Mutations in a minibinder against UPF0751 protein pXO1-84

The target is UPF0751 protein pXO1-84/BXA0114/GBAA_pXO1_0114 from Bacillaceae.

Target sequence, possibly one domain of the protein: MSTILVLGGSNGRTLEKLAKKRDCQVIFHDGKNHGGVKKTFRSVIKKCDVIVIQKGACGHVSIDVAKEYAKKYDVPLLFNQGFGGTGALEMGLKHLKAA

Starting sequence of the 94-residue minibinder: NENVDEAEDELVDLLLDLAQRGREFAKKNGKKEVKKFFKKEKKRIKEKAKKIYEKYGVSAKDLDVDIDVYDSNGVRVRLKMKNGEISIFFKINQ

The predicted pose of the binder on its target:
């Protein structure tokens, strides 16, 4: 069972379309730093197989924390250039299949 | 705030637990009973999420919990507050 973490944006319906075809799950966090994300990101990144950052929709501090924990737990971290949630999920799924 | 971070950490665990329990339920009972299962779970998840926020001193007055079950056996669970959103999407049959 593969787990994809998507950080940034707000998109429930796009996640449905991509996950229909795969045995995977997606965790979404809006990427807003409302008092810290270190504990949450440490926990969730440790449990996921790939991270996709919606660069245009994820806070700068949240990106830095995600990079730190992705490196620590050896989790691939990918940047989507803001082409929406569909692009993010496709990127994550493609990476998992190539592994 | 640090209190929200602590709450969200536990909320992630709550969502992952729900996904696992949902898959186990579907395996044992079939897809036809899954909507009924998640209808009951919506109330339970809202109660648990409120307690988690309150444990860390965060008001859960505006907590919105939404569970959508799709015909393709996908499930989306969303926990939304004014200042934060976490959700999970998973499939229930494999």
């Amino acid at each position: 069972m593969s787990t994809i973490l998507v950080l940034g944006g707000s998109n429930g319906r796009t996640l449905e379309k991509l996950a229909k075809k795969r045995d995977c799950q997606v965790i979404f966090h809006d990427g807003k730093n409302h008092g810290g994300v270190k504990k949450t990101f440490r926990s969730v990144i440790k449990k996921c197989d790939v991270i996709v950052i919606q660069k245009g929709a994820c806070g700068h501090v949240s990106i830095d924390v995600a990079k730190e924990y992705a490196k620590k737990y050896d989790v691939p971290l990918l940047f989507n250039q803001g082409f929406g949630g569909t692009g993010a999920l496709e990127m994550g799924l493609k990476h998992l299949k190539a592994a | 705030n640090e209190n929200v971070d602590e709450a969200e950490d536990e909320l992630v665990d709550l969502l992952l637990d729900l996904a696992q329990r949902g898959r186990e339920f579907a395996k044992k009972n079939g897809k036809k009973e899954v909507k009924k299962f998640f209808k009951k779970e919506k109330k339970r998840i809202k109660e648990k999420a409120k307690k988690i926020y309150e444990k860390y001193g965060v008001s859960a007055k505006d907590l919105d919990v939404d569970i959508d079950v799709y015909d393709s056996n996908g499930v989306r669970v969303r926990l939304k507050m004014k200042n934060g959103e976490i959700s999970i999407f998973f499939k229930i049959n494999q």

All structures and binding outcomes here are computational predictions, not measurements.

The first mutant combines S87W and K91D in the binder's third strand, where S87 pairs backbone to backbone with target F28, and K91 rests on target K20 and hydrogen-bonds to its backbone. Applied to the starting design, the pair is predicted to be highly detrimental to binding. No reliable bound arrangement emerges. A bulky indole or the reversed charge could disturb the strand's docking, but their effects cannot be separated.

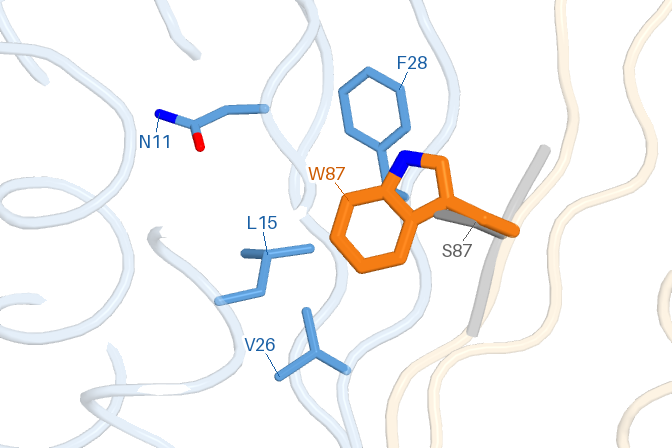
S87W overlaid on the earlier pose near target N11, L15, V26 and F28, with the old side chain gray, the new one orange and target residues blue. Dashes in these pictures mark polar contacts in a single prediction; a bond that most other predictions lack is treated as absent in the text.

R78F replaces a second-strand arginine that has no stable contact with the target. The mutant is expected to lose much of its affinity. Its placement on the target becomes uncertain, which no direct contact of R78 explains.

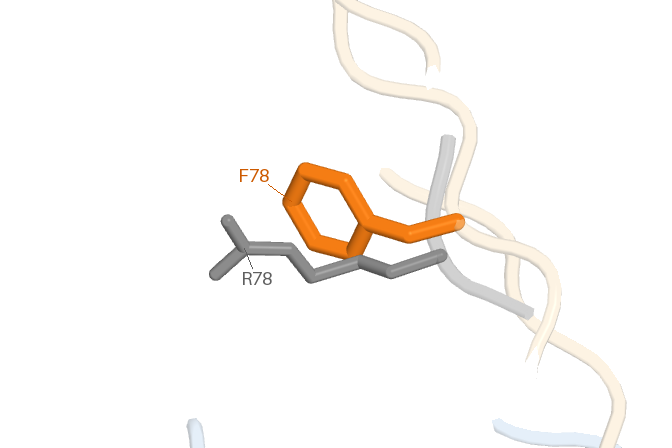
R78F, with no target residue near enough to draw.

E85D and F89N both alter the third strand. Binder E85 lies against target F28 and pairs with the backbone of D30, while binder F89 covers target E16 and A19 and pairs with V26. Predicted binding worsens sharply, and the starting design remains the current lead. The complex has no dependable geometry, perhaps because the aromatic surface is lost, though the shorter acid may also contribute.

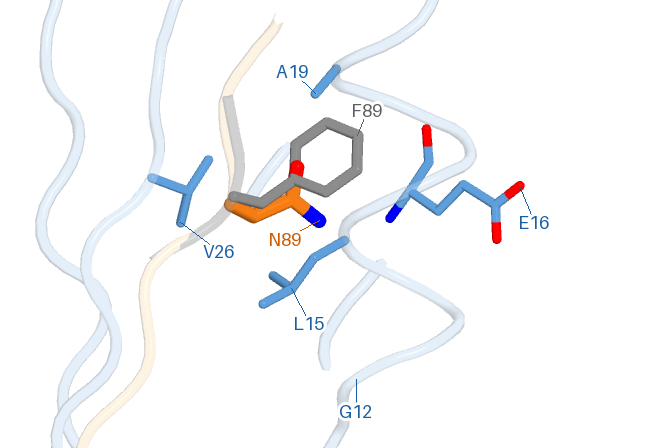
F89N overlaid on the earlier pose near target G12, L15, E16, A19 and V26.

D9H replaces a first-helix aspartate that hydrogen-bonds to target S43. The computed result is an improvement, and this mutant becomes the current lead. H9 lies against target K39, and its backbone hydrogen-bonds to target T40. The imidazole probably offers the lysine's long side chain a broader packing surface than a small carboxylate does.

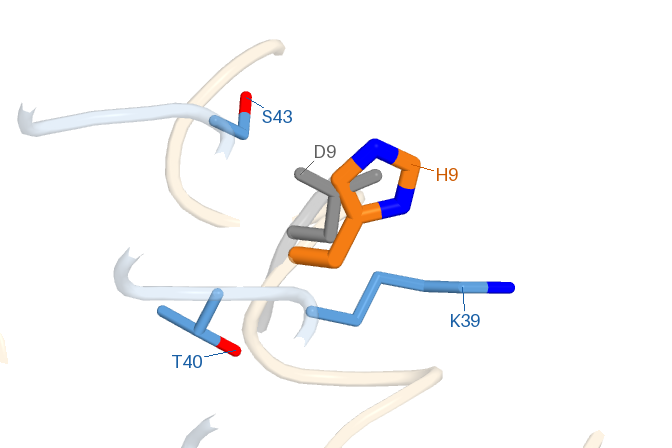
D9H beside target K39, T40 and S43.

K80R exchanges one basic residue for another at a second-strand site with no persistent target contact. Against the target, it makes for an essentially unchanged binder in the prediction and is not retained. R80 likewise finds no partner, consistent with a conservative change outside the interface.

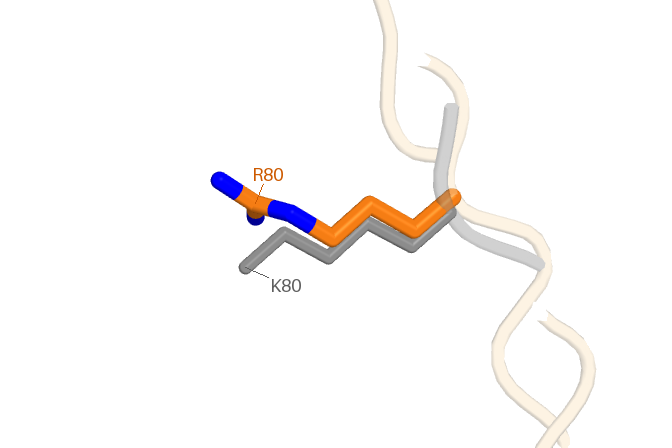
K80R, with no target residue within drawing range.

The next mutant pairs R23S with R78F. In the binder's first helix, R23 touches target M1 and hydrogen-bonds to target Q25, whereas R78 has no regular partner. Modelling indicates improved binding, and both mutations enter the current lead. Neither new residue steadily engages the target, but binder L16, S72 and E85 gain contacts with target S43, K20 and D30, respectively, suggesting a small shift in docking. R78F alone was strongly unfavorable in the starting design, so its effect may depend on context. R23S is not tested alone, and the gain belongs to the pair.

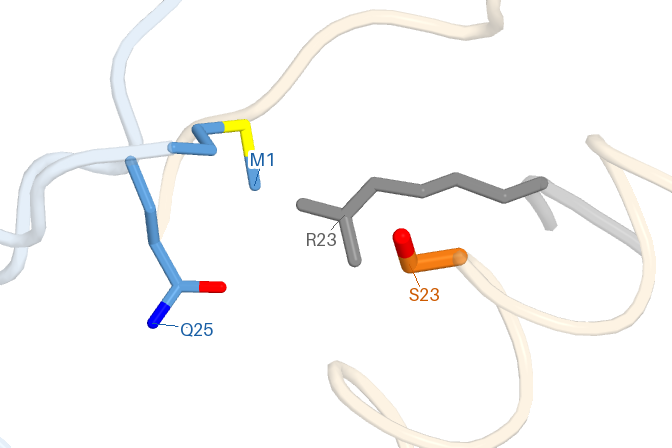
R23S beside target M1 and Q25.

I86L changes a third-strand isoleucine that sits against target I27. Applied to the current lead, it is predicted to be neutral for binding and is not carried forward. L86 contacts target H29, and binder N83 adds hydrogen bonds to target H29 and G36. An aliphatic side chain of equal size apparently serves about as well.

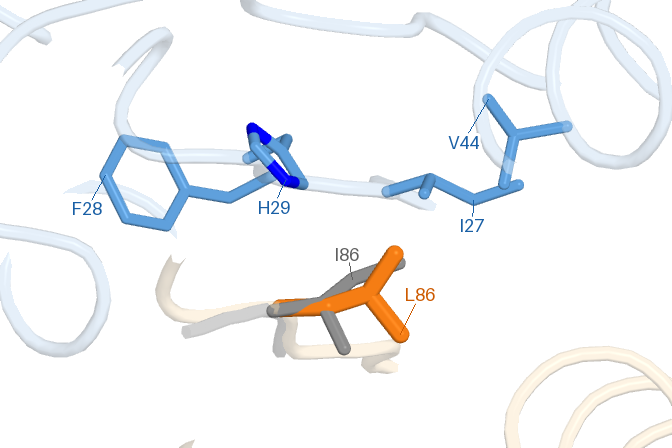
I86L among target I27, F28, H29 and V44.

L11M alters a first-helix leucine without a lasting target contact. The mutant is expected to gain affinity and becomes the current lead. M11 also stays out of the interface, although binder K27 now reaches target M1. The flexible methionine may adjust how the helix sits within the binder, but the contacts do not establish a cause.

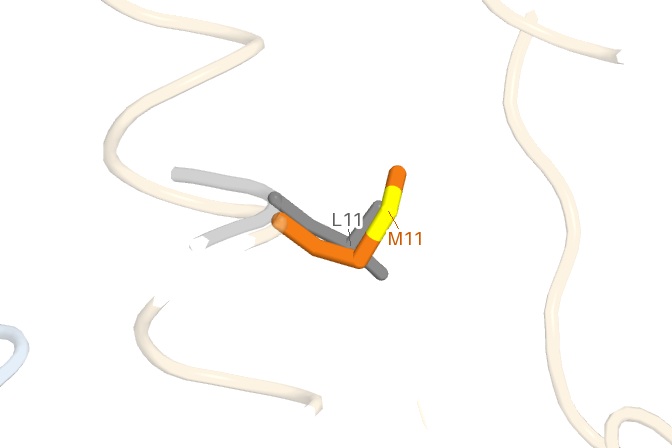
L11M, with no target residue close enough to show.

I86E puts an acid in place of the isoleucine, which in the current lead rests on target H29. Predicted binding deteriorates severely, and I86 is kept. No well-defined complex forms in the model. A likely reason is the cost of burying a carboxylate at a site that accepts isoleucine or leucine.

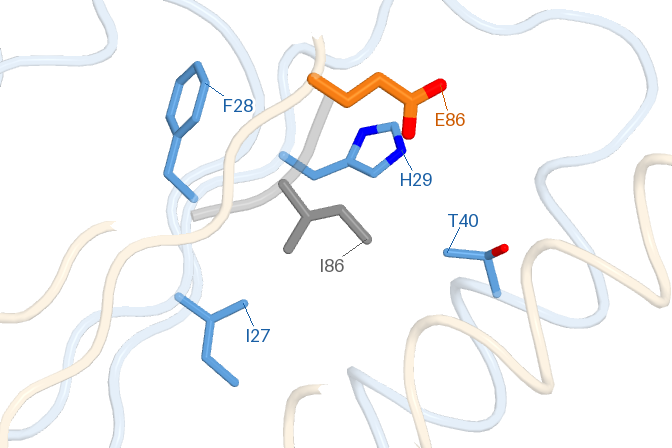
I86E overlaid on the earlier pose near target I27, F28, H29 and T40.

E85S removes a glutamate that hydrogen-bonds to target N11 and, through its backbone, to target D30, whose negative charge lies close to its own. The computed result is a setback. S85 keeps the backbone bonds and adds a hydrogen bond to D30, but loses N11. Binder L16, K27 and Y70 also disengage from target V44, M1 and R13, respectively. Relief of the repulsion seems insufficient to offset these losses.

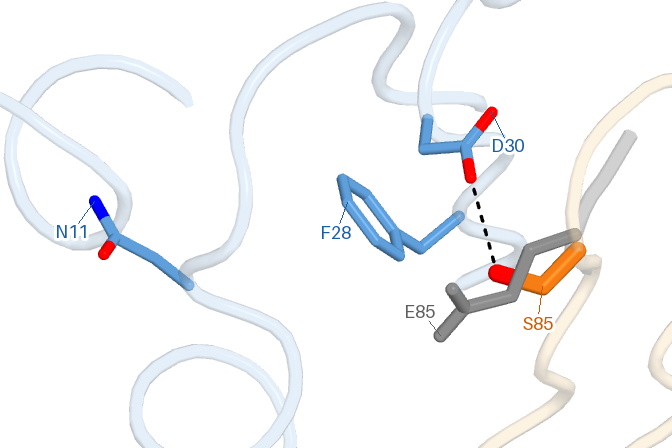
E85S beside target N11, F28 and D30.

A19S adds a hydroxyl to a first-helix alanine that only grazes target Q25. It makes for a worse binder in the prediction. S19 remains just as marginal to Q25, while binder L16 and K27 lose their contacts with target V44 and M1. Serine's lower helix propensity may unsettle the helix that carries both.

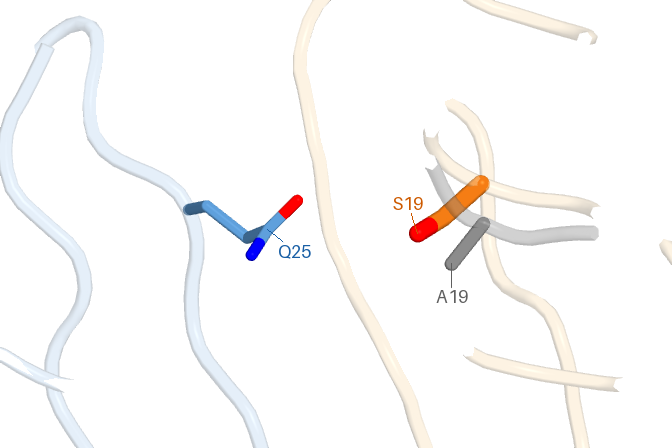
A19S beside target Q25.

V12L enlarges a first-helix valine that sits against target T40. Modelling indicates greatly impaired binding. L12 still touches T40, but binder H9 and D13 both lose their hydrogen bonds to target S43. The longer side chain probably props the helix away from its polar partner.

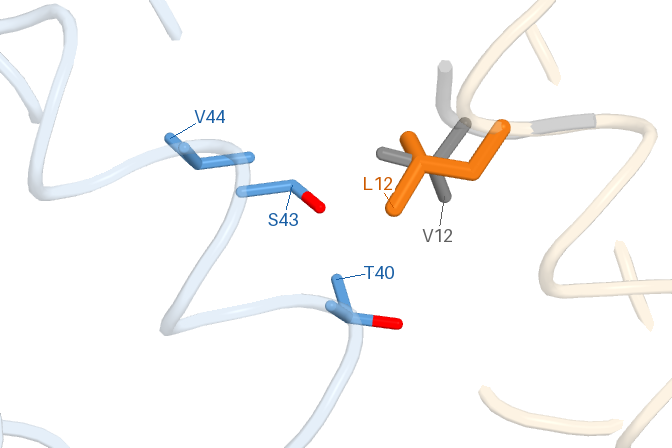
V12L beside target T40, S43 and V44.

D5R and K91W change separate parts of the interface. In the first helix, D5 touches target G36, while in the third strand K91 lies along target K20 and forms a salt bridge with target D23. Together, the mutations are predicted to be strongly detrimental. R5 contacts target G35 and hydrogen-bonds to its backbone, and W91 lies on target E16 and K20 with no salt bridge. Either that loss or a positive charge near the target's K38 and K39 could be responsible.

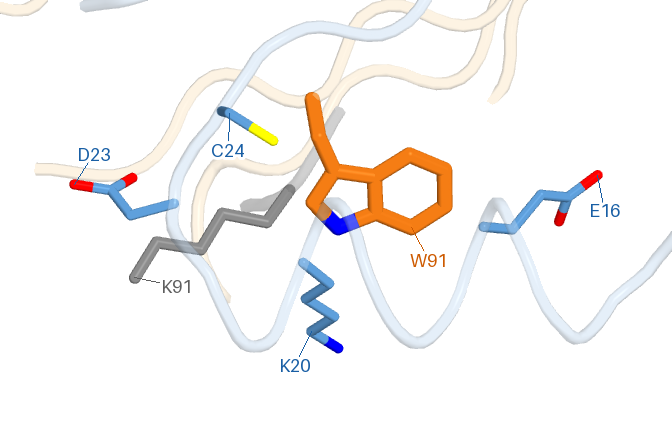
K91W among target E16, K20, D23 and C24.

K91E alone reverses the charge of the lysine that bridges to target D23. The mutant is expected to suffer a large loss of affinity. E91 still lies against target K20 but now places an acid close to D23. Attraction has apparently become repulsion, which also fits the poor result of the earlier mutant containing K91D.

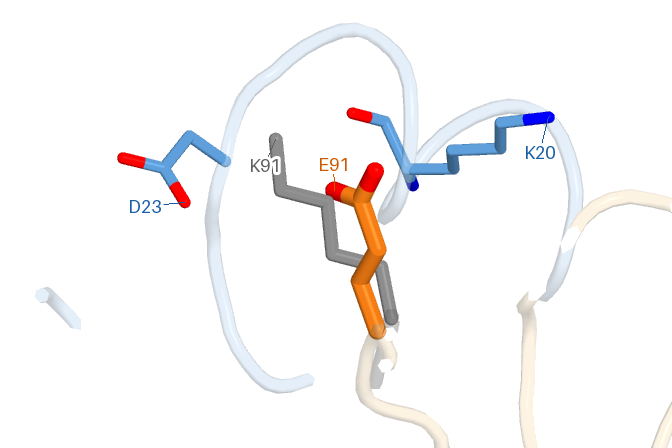
K91E beside target K20 and D23.

I86F introduces an aromatic ring where isoleucine touches target H29. Predicted binding worsens. F86 reaches target I27 and V44 as well as H29, but binder S72 loses its hydrogen bonds to target E16 and K20, and binder K27 leaves target M1. The larger ring may obtain its local packing at the expense of the fit elsewhere.

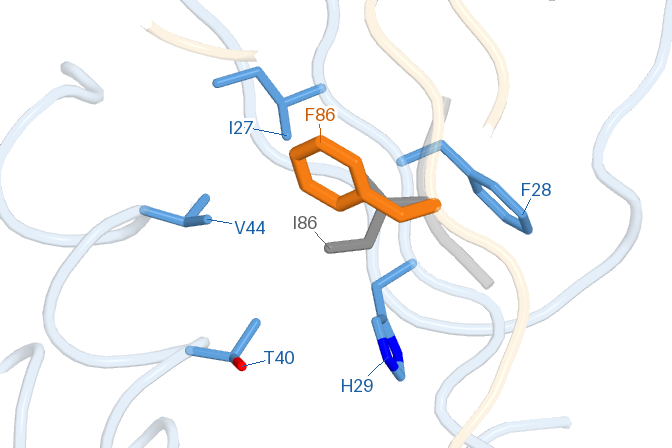
I86F among target I27, F28, H29, T40 and V44.

S87V replaces a serine that hydrogen-bonds to target N11 and pairs with the backbone of target F28. In the prediction, this is a setback. V87 preserves the pairing and touches both residues, but its side chain cannot hydrogen-bond to N11, and binder Y70 and S72 lose contacts with target R13 and E16. A small polar residue seems better suited here, in keeping with the mutant containing S87W.

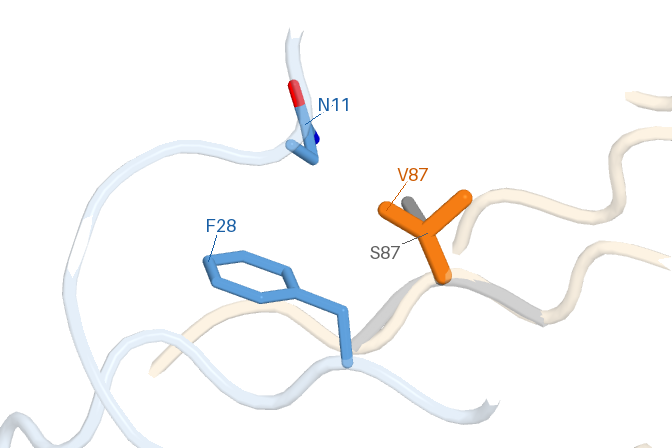
S87V beside target N11 and F28.

E47K is next combined with E85S. Binder E47, in the second helix, has no sustained target contact, while E85 bonds to target N11 and D30. The pair makes for a weaker predicted binder than the current lead. Binder K47 finds no partner, and S85 again bonds to D30 while losing N11. The result resembles that of E85S alone, suggesting that the charge reversal offers no rescue.

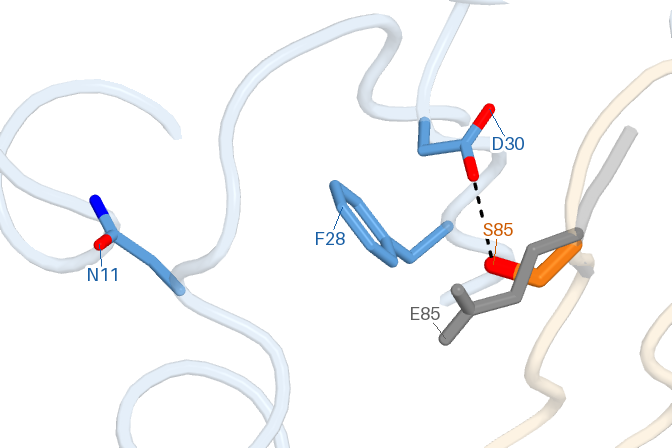
E85S in the double mutant, beside target N11, F28 and D30.

N83S shortens a loop residue just before the third strand that has no steady target partner in the current lead. Modelling indicates severely impaired binding. S83 now touches target H34, while binder Y70 loses target R13. These changes hardly explain so large an effect, although asparagine may support a turn geometry that serine adopts less readily.

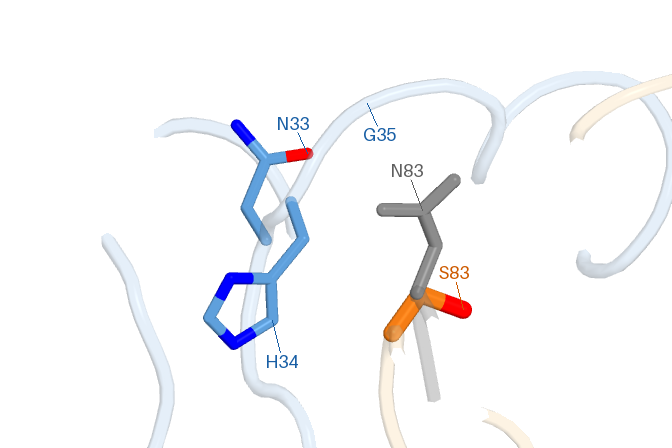
N83S beside target N33, H34 and G35.

I88H replaces a third-strand isoleucine lying across target Q25 and I27. Applied to the current lead, it is predicted to be highly detrimental. The binder can no longer be placed with confidence. The polar imidazole is probably a poor substitute for a branched hydrophobic side chain that favors strand structure and covers I27.

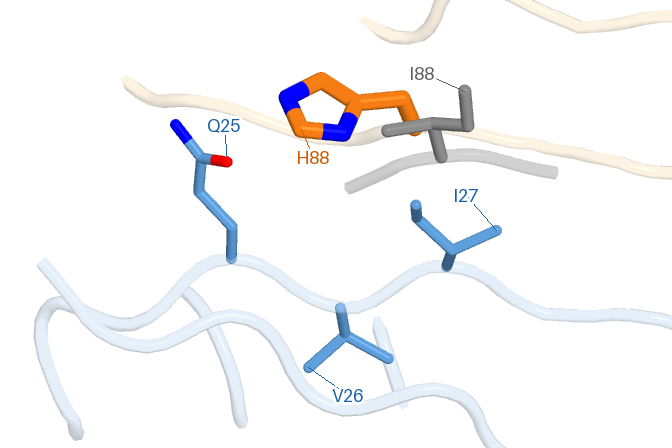
I88H overlaid on the earlier pose near target Q25, V26 and I27.

The best design overall is the lead established by L11M, which carries D9H, L11M, R23S and R78F. Its predicted binding is far better than that of the starting design, and its interface is modelled with confidence.

Final sequence: NENVDEAEHEMVDLLLDLAQRGSEFAKKNGKKEVKKFFKKEKKRIKEKAKKIYEKYGVSAKDLDVDIDVYDSNGVRVFLKMKNGEISIFFKINQ

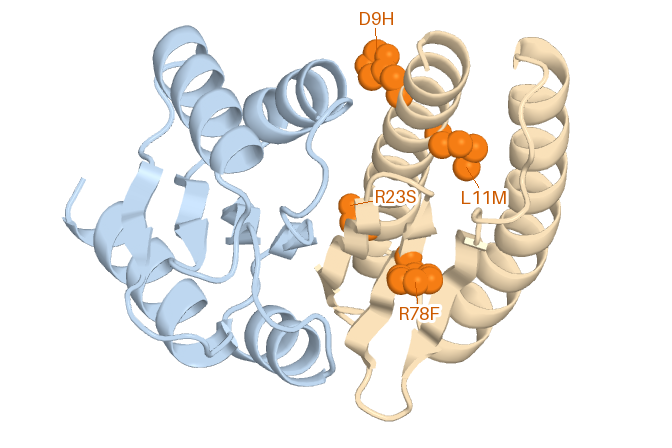
The final complex, with the target pale blue, the binder pale orange and side chains that differ from the start as orange spheres.

The predictions favor a binder whose third strand pairs, through positions 85, 87 and 89, with the backbone of target D30, F28 and V26. Along this strand they favor glutamate at 85 and serine at 87 for hydrogen bonds to target N11, a medium aliphatic residue at 86 against target H29, isoleucine at 88 over target Q25 and I27, and a positive charge at 91 facing target D23. Binder F89 covers target L15, E16 and V26, although no single mutant tests its importance. Nearby, binder Y70, S72 and G74 engage the target helix bearing R13, E16 and K20.

The binder's first helix supplies the other main surface. Here the predictions favor histidine at 9 against target K39 and S43, a compact valine at 12 against target T40, and alanine over serine at 19. Binder E6 bridges to target K39, D13 bonds to target S43, and L16 covers target S43, V44 and K47. Away from direct contact, binder M11, N83 and the combination of S23 with F78 are preferred. The changes to avoid, by these predictions, are an acid at 86 or 91, extra bulk at 12 or 86, histidine at 88, valine at 87, and serine at 83 or 85.